# Designing a minibinder against a DUF1090 protein

Our target is a DUF1090 domain-containing protein from Enterobacteriaceae.

Here is its sequence: MKYRIFLALGLLSLSAGAFASTPCQEKEQDIQREIHYAEKHHNQSRIDGLNKALREVKSSCSDSKLRADHQKKIAEQKEEVAERRHDLDEAKNKGDADKISKREHKLAEAQEQLKALESRDY

And here is the starting minibinder: QSFFSDQAFDDFDDDDFELLQFAMDDMADDMAEIAEDGASDERLKRARKRFRRRLRRAADRFL

This is the structural model for those sequences.
């Protein structure tokens, strides 16, 4: 009974840990792992710098701001895709083969960046 | 000389180089089109906006 509950909490923690960890909590956990590594290597200068970074995250990090900033990046990338599509259409109307090829490449790059951004939550 | 320090620099620099390389290549392409087509306010504005956006994204990795 007690071990089955721990295993269930452990499985939920693995799945829910990835979903339950907020963006700011992940930044704090990353910094704390780096502090632990720096302590093992007796690197006091790095420990001091990482402790400063940890205090800054605790005082100023906002989950809603990180998520909002991510949505802004997505919106800006959608704007770039639209701009690159407009530029491609312009080249097609003029029949400029060299510009068509270049602008197709730039559009594809912008679309890949949008896909990468949309694959993340923040 | 530290063997691990060299590996750490290589890993750290690869991601930073990729972002910076992309920003520089994208700006170079924009400047080439501006030179070819002549400077229009619209193209210059878009080039500046894209460059600032990419620099901001690169700076976010240091913060």
């Amino acid at each position: 009974m007690k071990y089955r509950i721990f295993l269930a909490l452990g499985l939920l923690s693995l799945s829910a840990g990835a979903f339950a960890s907020t963006p700011c909590q992940e930044k704090e956990q990353d910094i704390q792992r780096e502090i632990h590594y720096a302590e093992k290597h007796h690197n006091q200068s790095r420990i001091d710098g990482l402790n400063k970074a940890l205090r800054e995250v605790k005082s100023s990090c906002s989950d809603s701001k990180l998520r909002a900033d991510h949505q802004k990046k997505i919106a800006e990338q959608k704007e770039e895709v639209a701009e690159r599509r407009h530029d491609l259409d312009e080249a097609k109307n003029k029949g400029d083969a060299d510009k068509i090829s270049k602008r197709e490449h730039k559009l594809a790059e912008a679309q890949e960046q949008l896909k990468a951004l949309e694959s993340r939550d923040y | 000389q530290s063997f691990f320090s060299d590996q750490a620099f290589d890993d750290f620099d690869d991601d930073d180089f990729e972002l910076l390389q992309f920003a520089m290549d994208d700006m170079a392409d924009d400047m080439a089109e501006i030179a070819e087509d002549g400077a229009s306010d619209e193209r210059l504005k878009r080039a500046r906006k894209r460059f600032r956006r990419r620099l901001r994204r690169a700076a976010d990795r240091f913060l």

Every structure and binding outcome that follows is computed, not measured.

## The charged faces of helices 2 and 3

We begin with R43K. Arg43, on binder helix 3, forms a salt bridge with target Glu90 and sits near the target's positive Arg103. The predicted verdict: inconsequential. Lysine keeps the charge, which may be enough, but its contacts are uncertain. The starting sequence remains our working design.

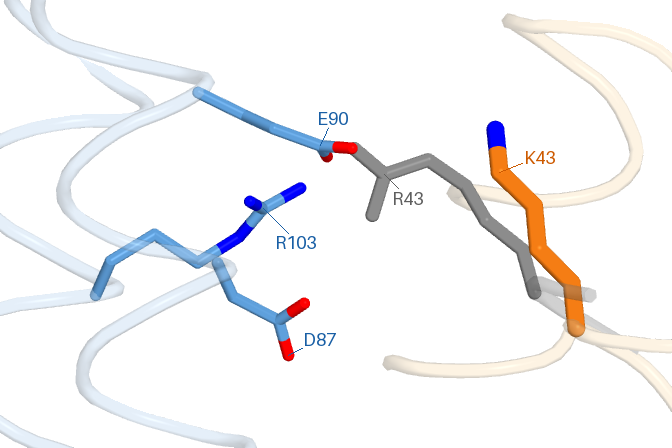
R43K, with the old side chain in gray, the new one in orange, and target Asp87, Glu90 and Arg103 in blue. Each close-up shows one of several predicted models, with close polar atoms joined by dashes; only those that persist from model to model count as bonds in the text.

Next is D30N, on helix 2, where binder Asp30 pairs with target Arg84. Predicted affinity stays level with the working design. The variant cannot be placed reliably, but perhaps binder Asp26, which also reaches Arg84, covers for the missing charge.

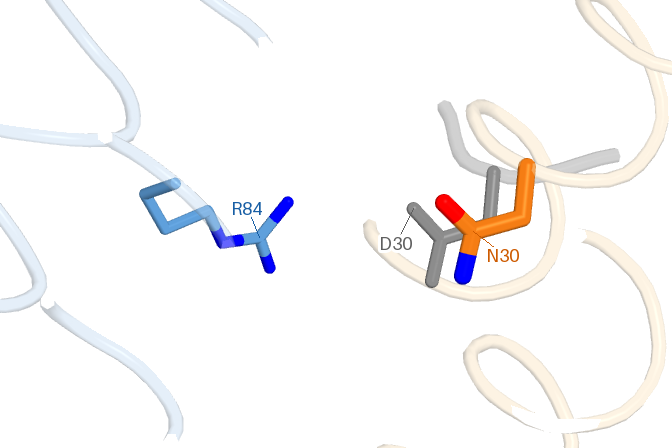
D30N beside target Arg84.

Now take R46K+R54T. Binder Arg46 rests against target Glu83 and pairs with Asp87, while binder Arg54 pairs with target Glu80 and hydrogen-bonds to Gln113. Honestly, the prediction looks like a wash.

Lys46 keeps the Asp87 bridge, but Thr54 has no consistent partner. The binder shifts, losing its Asp30 bridge to target Arg84 and its Asp37 bridge to target Lys99. Meanwhile its Asp26 moves clear of target Glu80, and its Phe22 settles against target Arg84, Lys106 and Glu109. Gains and losses may cancel.

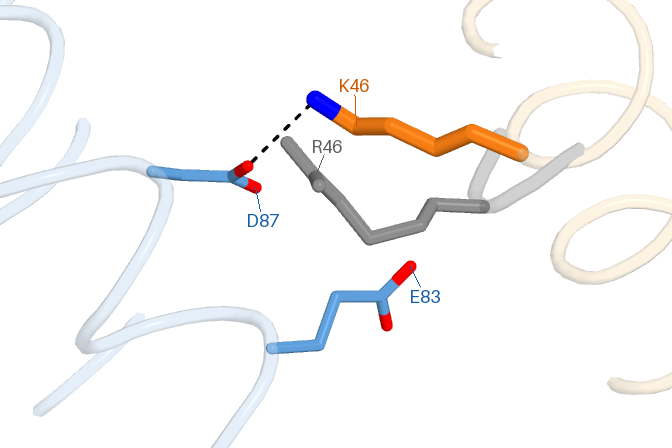
R46K with target Glu83 and Asp87.

D26Q+D29Q neutralizes two binder acids. Both pair with target Lys106, and Asp26 also bridges to target Arg84 while lying near negative Glu80. The binder is expected to bind as before. With no dependable structure, we cannot say why losing those charges costs so little.

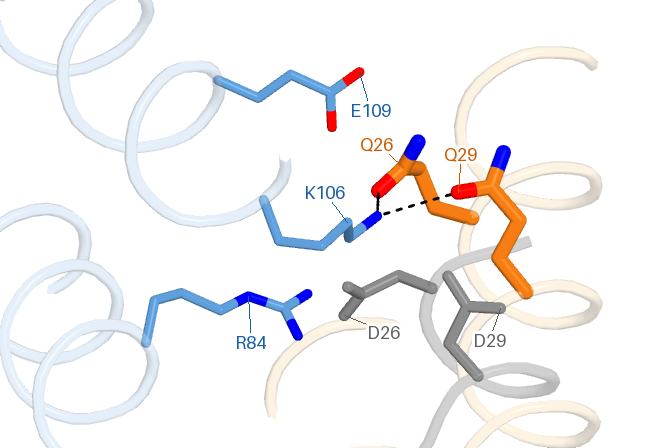
D26Q+D29Q with target Arg84, Lys106 and Glu109.

Our next step is R50K. Binder Arg50 bridges to target Glu83 and lies against Glu80 and Arg84, despite sharing the latter's charge. The computed verdict: detrimental. The new geometry is unclear, but charge alone seems insufficient. Arginine's flat guanidinium group may stack and hydrogen-bond here in ways lysine cannot.

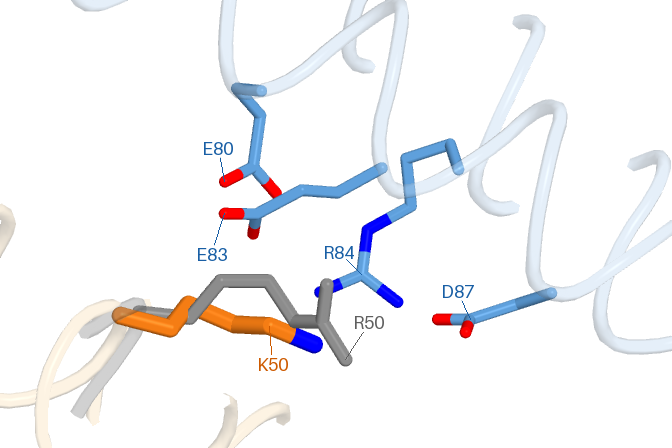
R50K among target Glu80, Glu83, Arg84 and Asp87.

D30Q+K49R changes binder Asp30, a partner of target Arg84, and binder Lys49, the partner of target Glu79. Predicted affinity falls, and no clear binding arrangement emerges. Neutralizing position 30 was tolerated earlier, so glutamine's length or the bulkier arginine could be responsible, but we cannot separate them.

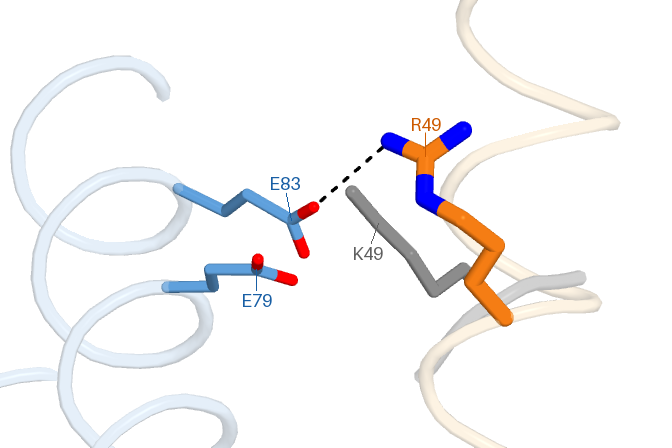
K49R with target Glu79 and Glu83.

What about D26E? This lengthens the binder acid that pairs with target Arg84 and Lys106, near Glu80. Modelled engagement persists unchanged. The binder shifts and Glu26 keeps both bridges, but now lies near target Glu109, apparently trading one repulsion for another.

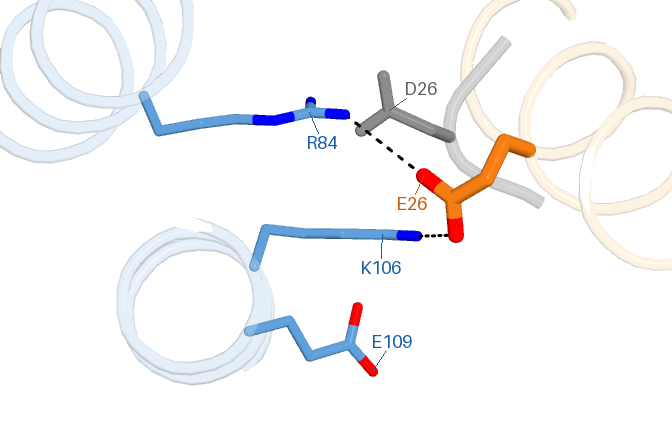
D26E with target Arg84, Lys106 and Glu109.

R46A trims away the binder side chain that meets target Glu83 and Asp87. This looks like a wash in the prediction. Ala46 only grazes Glu83 and cannot form the salt bridge, which suggests this arginine is dispensable.

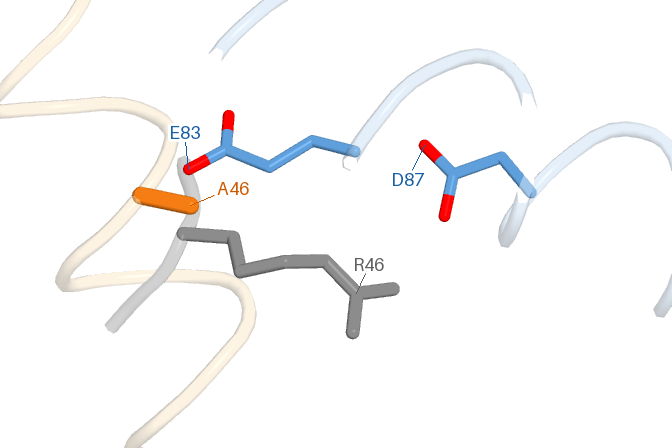
R46A beside target Glu83 and Asp87.

In E36D+R50E, we shorten binder Glu36, which only brushes target Lys99, and reverse the charge of binder Arg50, nestled among target Glu80, Glu83 and Arg84. The binder is now predicted to bind less readily. Its placement is uncertain, and neither replacement is isolated, but an acid between two target glutamates is the likelier cause. Our working design is still the starting sequence.

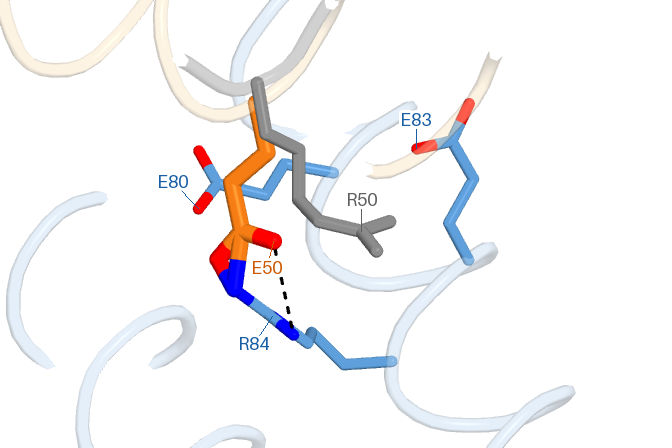
R50E among target Glu80, Glu83 and Arg84.

One turn along helix 3 comes R53N. Binder Arg53 leans on target Glu76 and bridges to Glu80. Predicted engagement intensifies, and this becomes the working design.

Asn53 still touches Glu76 but gives up the bridge. The binder shifts, and its Arg57 gains a hydrogen bond to the backbone of target Lys73. A smaller, neutral residue may ease crowding among the binder's arginines and let the helix seat better.

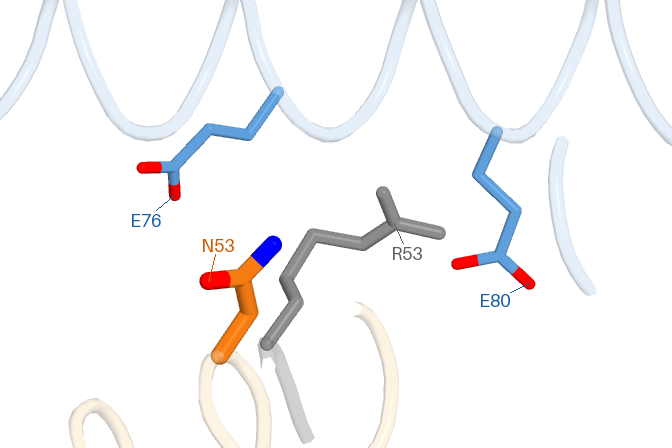
R53N with target Glu76 and Glu80.

## Helix 1 and the charged faces

We turn to D10R, on helix 1, where binder Asp10 has no regular contact with the target. The predicted verdict: inconsequential. The binder moves, but Arg10 finds no lasting partner either, which probably explains why the charge reversal matters so little.

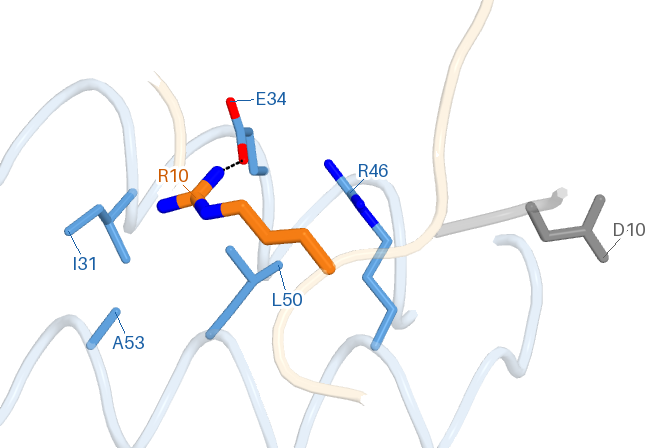
D10R, with the old binder laid onto the new pose, near target Ile31, Glu34, Arg46, Leu50 and Ala53.

D10F+N53D changes that same unengaged Asp10 along with binder Asn53, which rests on target Glu76. Predicted affinity falls relative to the working design. We have no trustworthy pose, but Asp53 would bring negative charge toward target Glu76 and Glu80. That repulsion is plausible, though the phenylalanine could contribute too.

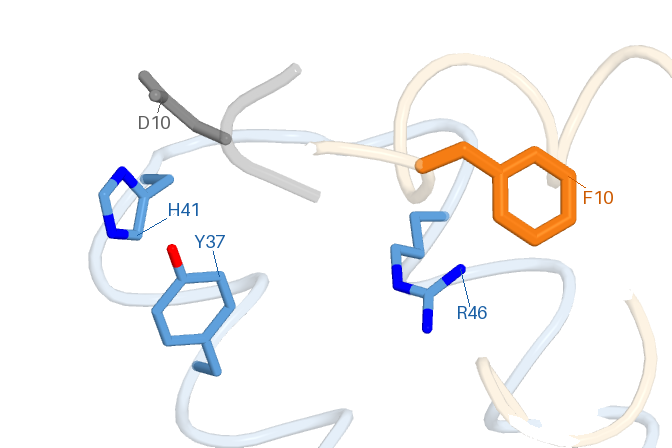
D10F, with the variant laid onto the earlier design's pose, near target Tyr37, His41 and Arg46.

The next replacement is Q7G, at a helix 1 glutamine with no stable hold on the target. Honestly, the modelled result is a wash. The pose changes, yet Gly7 remains unengaged. Glycine can loosen a helix, but no such cost shows in this outcome.

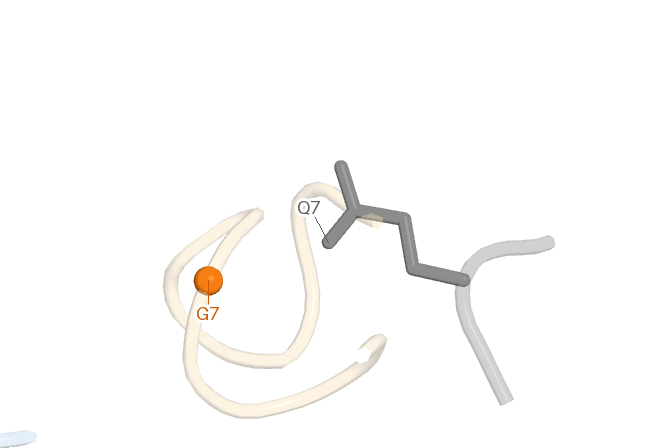
Q7G, with the old binder laid onto the new pose and no target residue close enough to draw.

Now consider D10E+E33R. Binder Asp10 lacks a steady partner, while binder Glu33, on helix 2, pairs with target Arg103. The binder is predicted to bind far less readily, and its position is unresolved. Since position 10 tolerated even arginine, suspicion falls on Arg33 facing a positive target patch, although E33R is never tried alone.

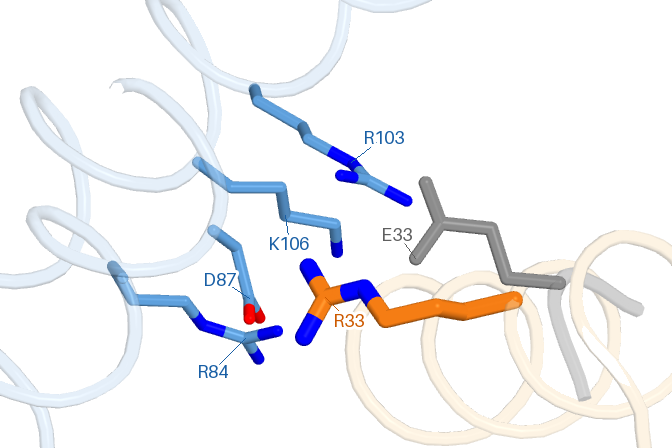
E33R, with the variant laid onto the earlier design's pose, near target Arg84, Asp87, Arg103 and Lys106.

R50A removes the binder side chain that lies across target Glu80 and Arg84 and bridges to Glu83. Computed engagement wanes sharply, leaving no reliable pose. Alanine can supply neither the charge nor the broad contact surface. Together with the lysine and glutamate variants, this suggests the site needs arginine's shape as well as its charge.

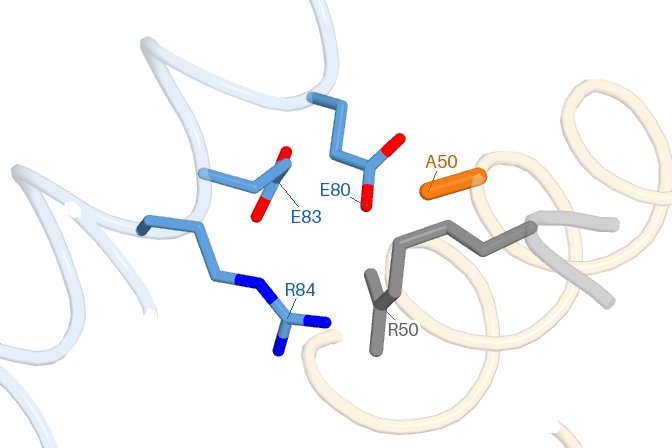
R50A among target Glu80, Glu83 and Arg84.

S5T+Q7D alters binder Ser5, in a loop, and Gln7, in helix 1, neither of which consistently touches the target. The computed verdict: inconsequential. The binder shifts, but both new residues seem too remote to matter. Our working design still carries only R53N.

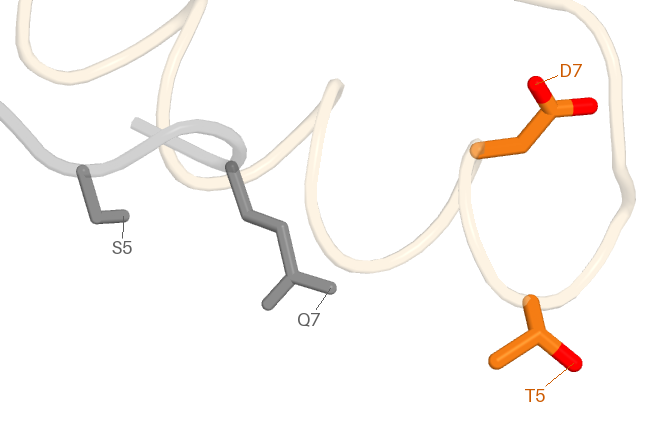
S5T+Q7D, with the old binder laid onto the new pose and no target residue close enough to draw.

## Position 11 and helix 3

This step is D11S+R54K. Binder Asp11 just grazes the target's Arg46. Binder Arg54 bridges to target Glu80, hydrogen-bonds to Gln113 and sits near positive Arg84. Predicted affinity rises substantially, and both replacements enter the working design.

In the shifted complex, the backbone of Ser11 hydrogen-bonds to target Arg46. Lys54 keeps the Glu80 bridge, loses the Gln113 bond and no longer crowds Arg84. A new anchor for helix 1, reduced repulsion, or both could explain the gain.

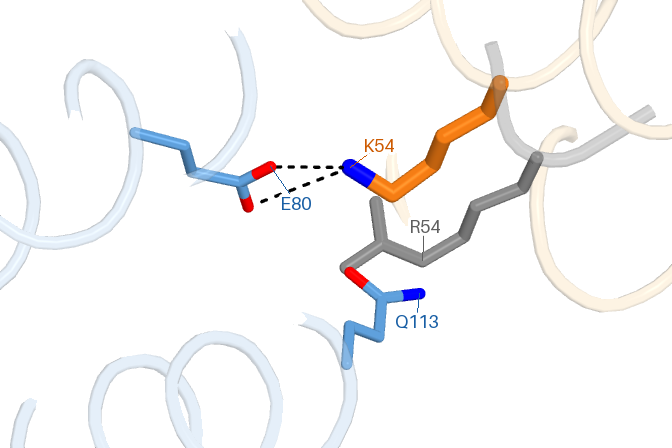
R54K with target Glu80 and Gln113.

Then we have S11A+F62H. Binder Ser11 holds target Arg46 through its backbone, and binder Phe62, on helix 3, has no settled contact. Honestly, the prediction looks like an improvement, so we keep both.

Ala11 retains the backbone bond and nestles against target Leu50, while His62 hydrogen-bonds to target Glu34. As the binder shifts, its Asp10 meets target Ser45 and its Arg61 backbone bonds to target Lys27. A methyl group suits a leucine neighbor, and histidine offers a hydrogen bond that phenylalanine's ring cannot, so either replacement may help.

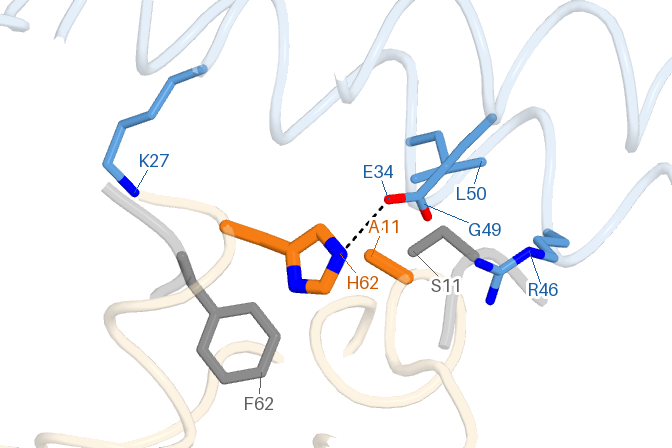
S11A+F62H, with the old binder laid onto the new pose, near target Lys27, Glu34, Arg46, Gly49 and Leu50.

## The whole interface

That gives us the best design overall, D11A+R53N+R54K+F62H relative to the start. It is predicted to bind far better than the starting design, and its interface is modelled with confidence.

Here is its sequence: QSFFSDQAFDAFDDDDFELLQFAMDDMADDMAEIAEDGASDERLKRARKRFRNKLRRAADRHL

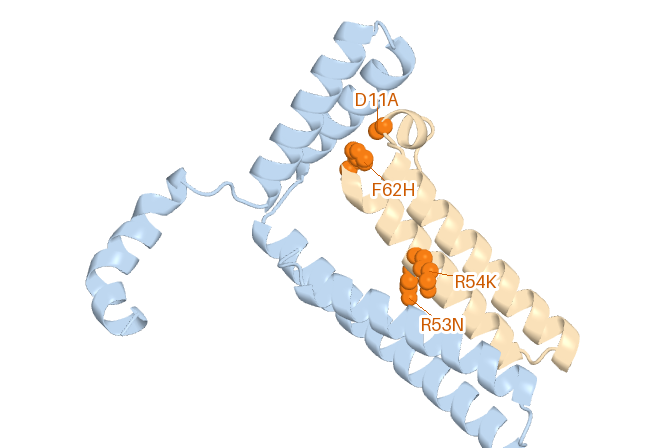
The final complex, with the target in pale blue, the binder in pale orange and side chains that differ from the start as orange spheres.

So what does this target want? The predictions favor matching charges along two helices. On binder helix 2, acids at 26, 29, 30, 33 and 37 face target Arg84, Lys99, Arg103 and Lys106, while binder Phe22 lies against target Glu109 and Gln113. Some of those acids tolerate becoming amides. On helix 3, basic residues face the target's acids, with arginine at 50 the clearest requirement and the one at 46 expendable.

More positive charge is not always favored: neutral asparagine does better than arginine at binder position 53. The predictions also favor lysine at 54, small alanine at 11 and hydrogen-bonding histidine at 62, though each is supported only as part of a pair. Binder positions 5 and 7 make little difference.

Above all, the predictions argue against replacing binder Arg50. With less certainty, they also warn against putting like charges together, as with an arginine at binder position 33 or an acid at 53.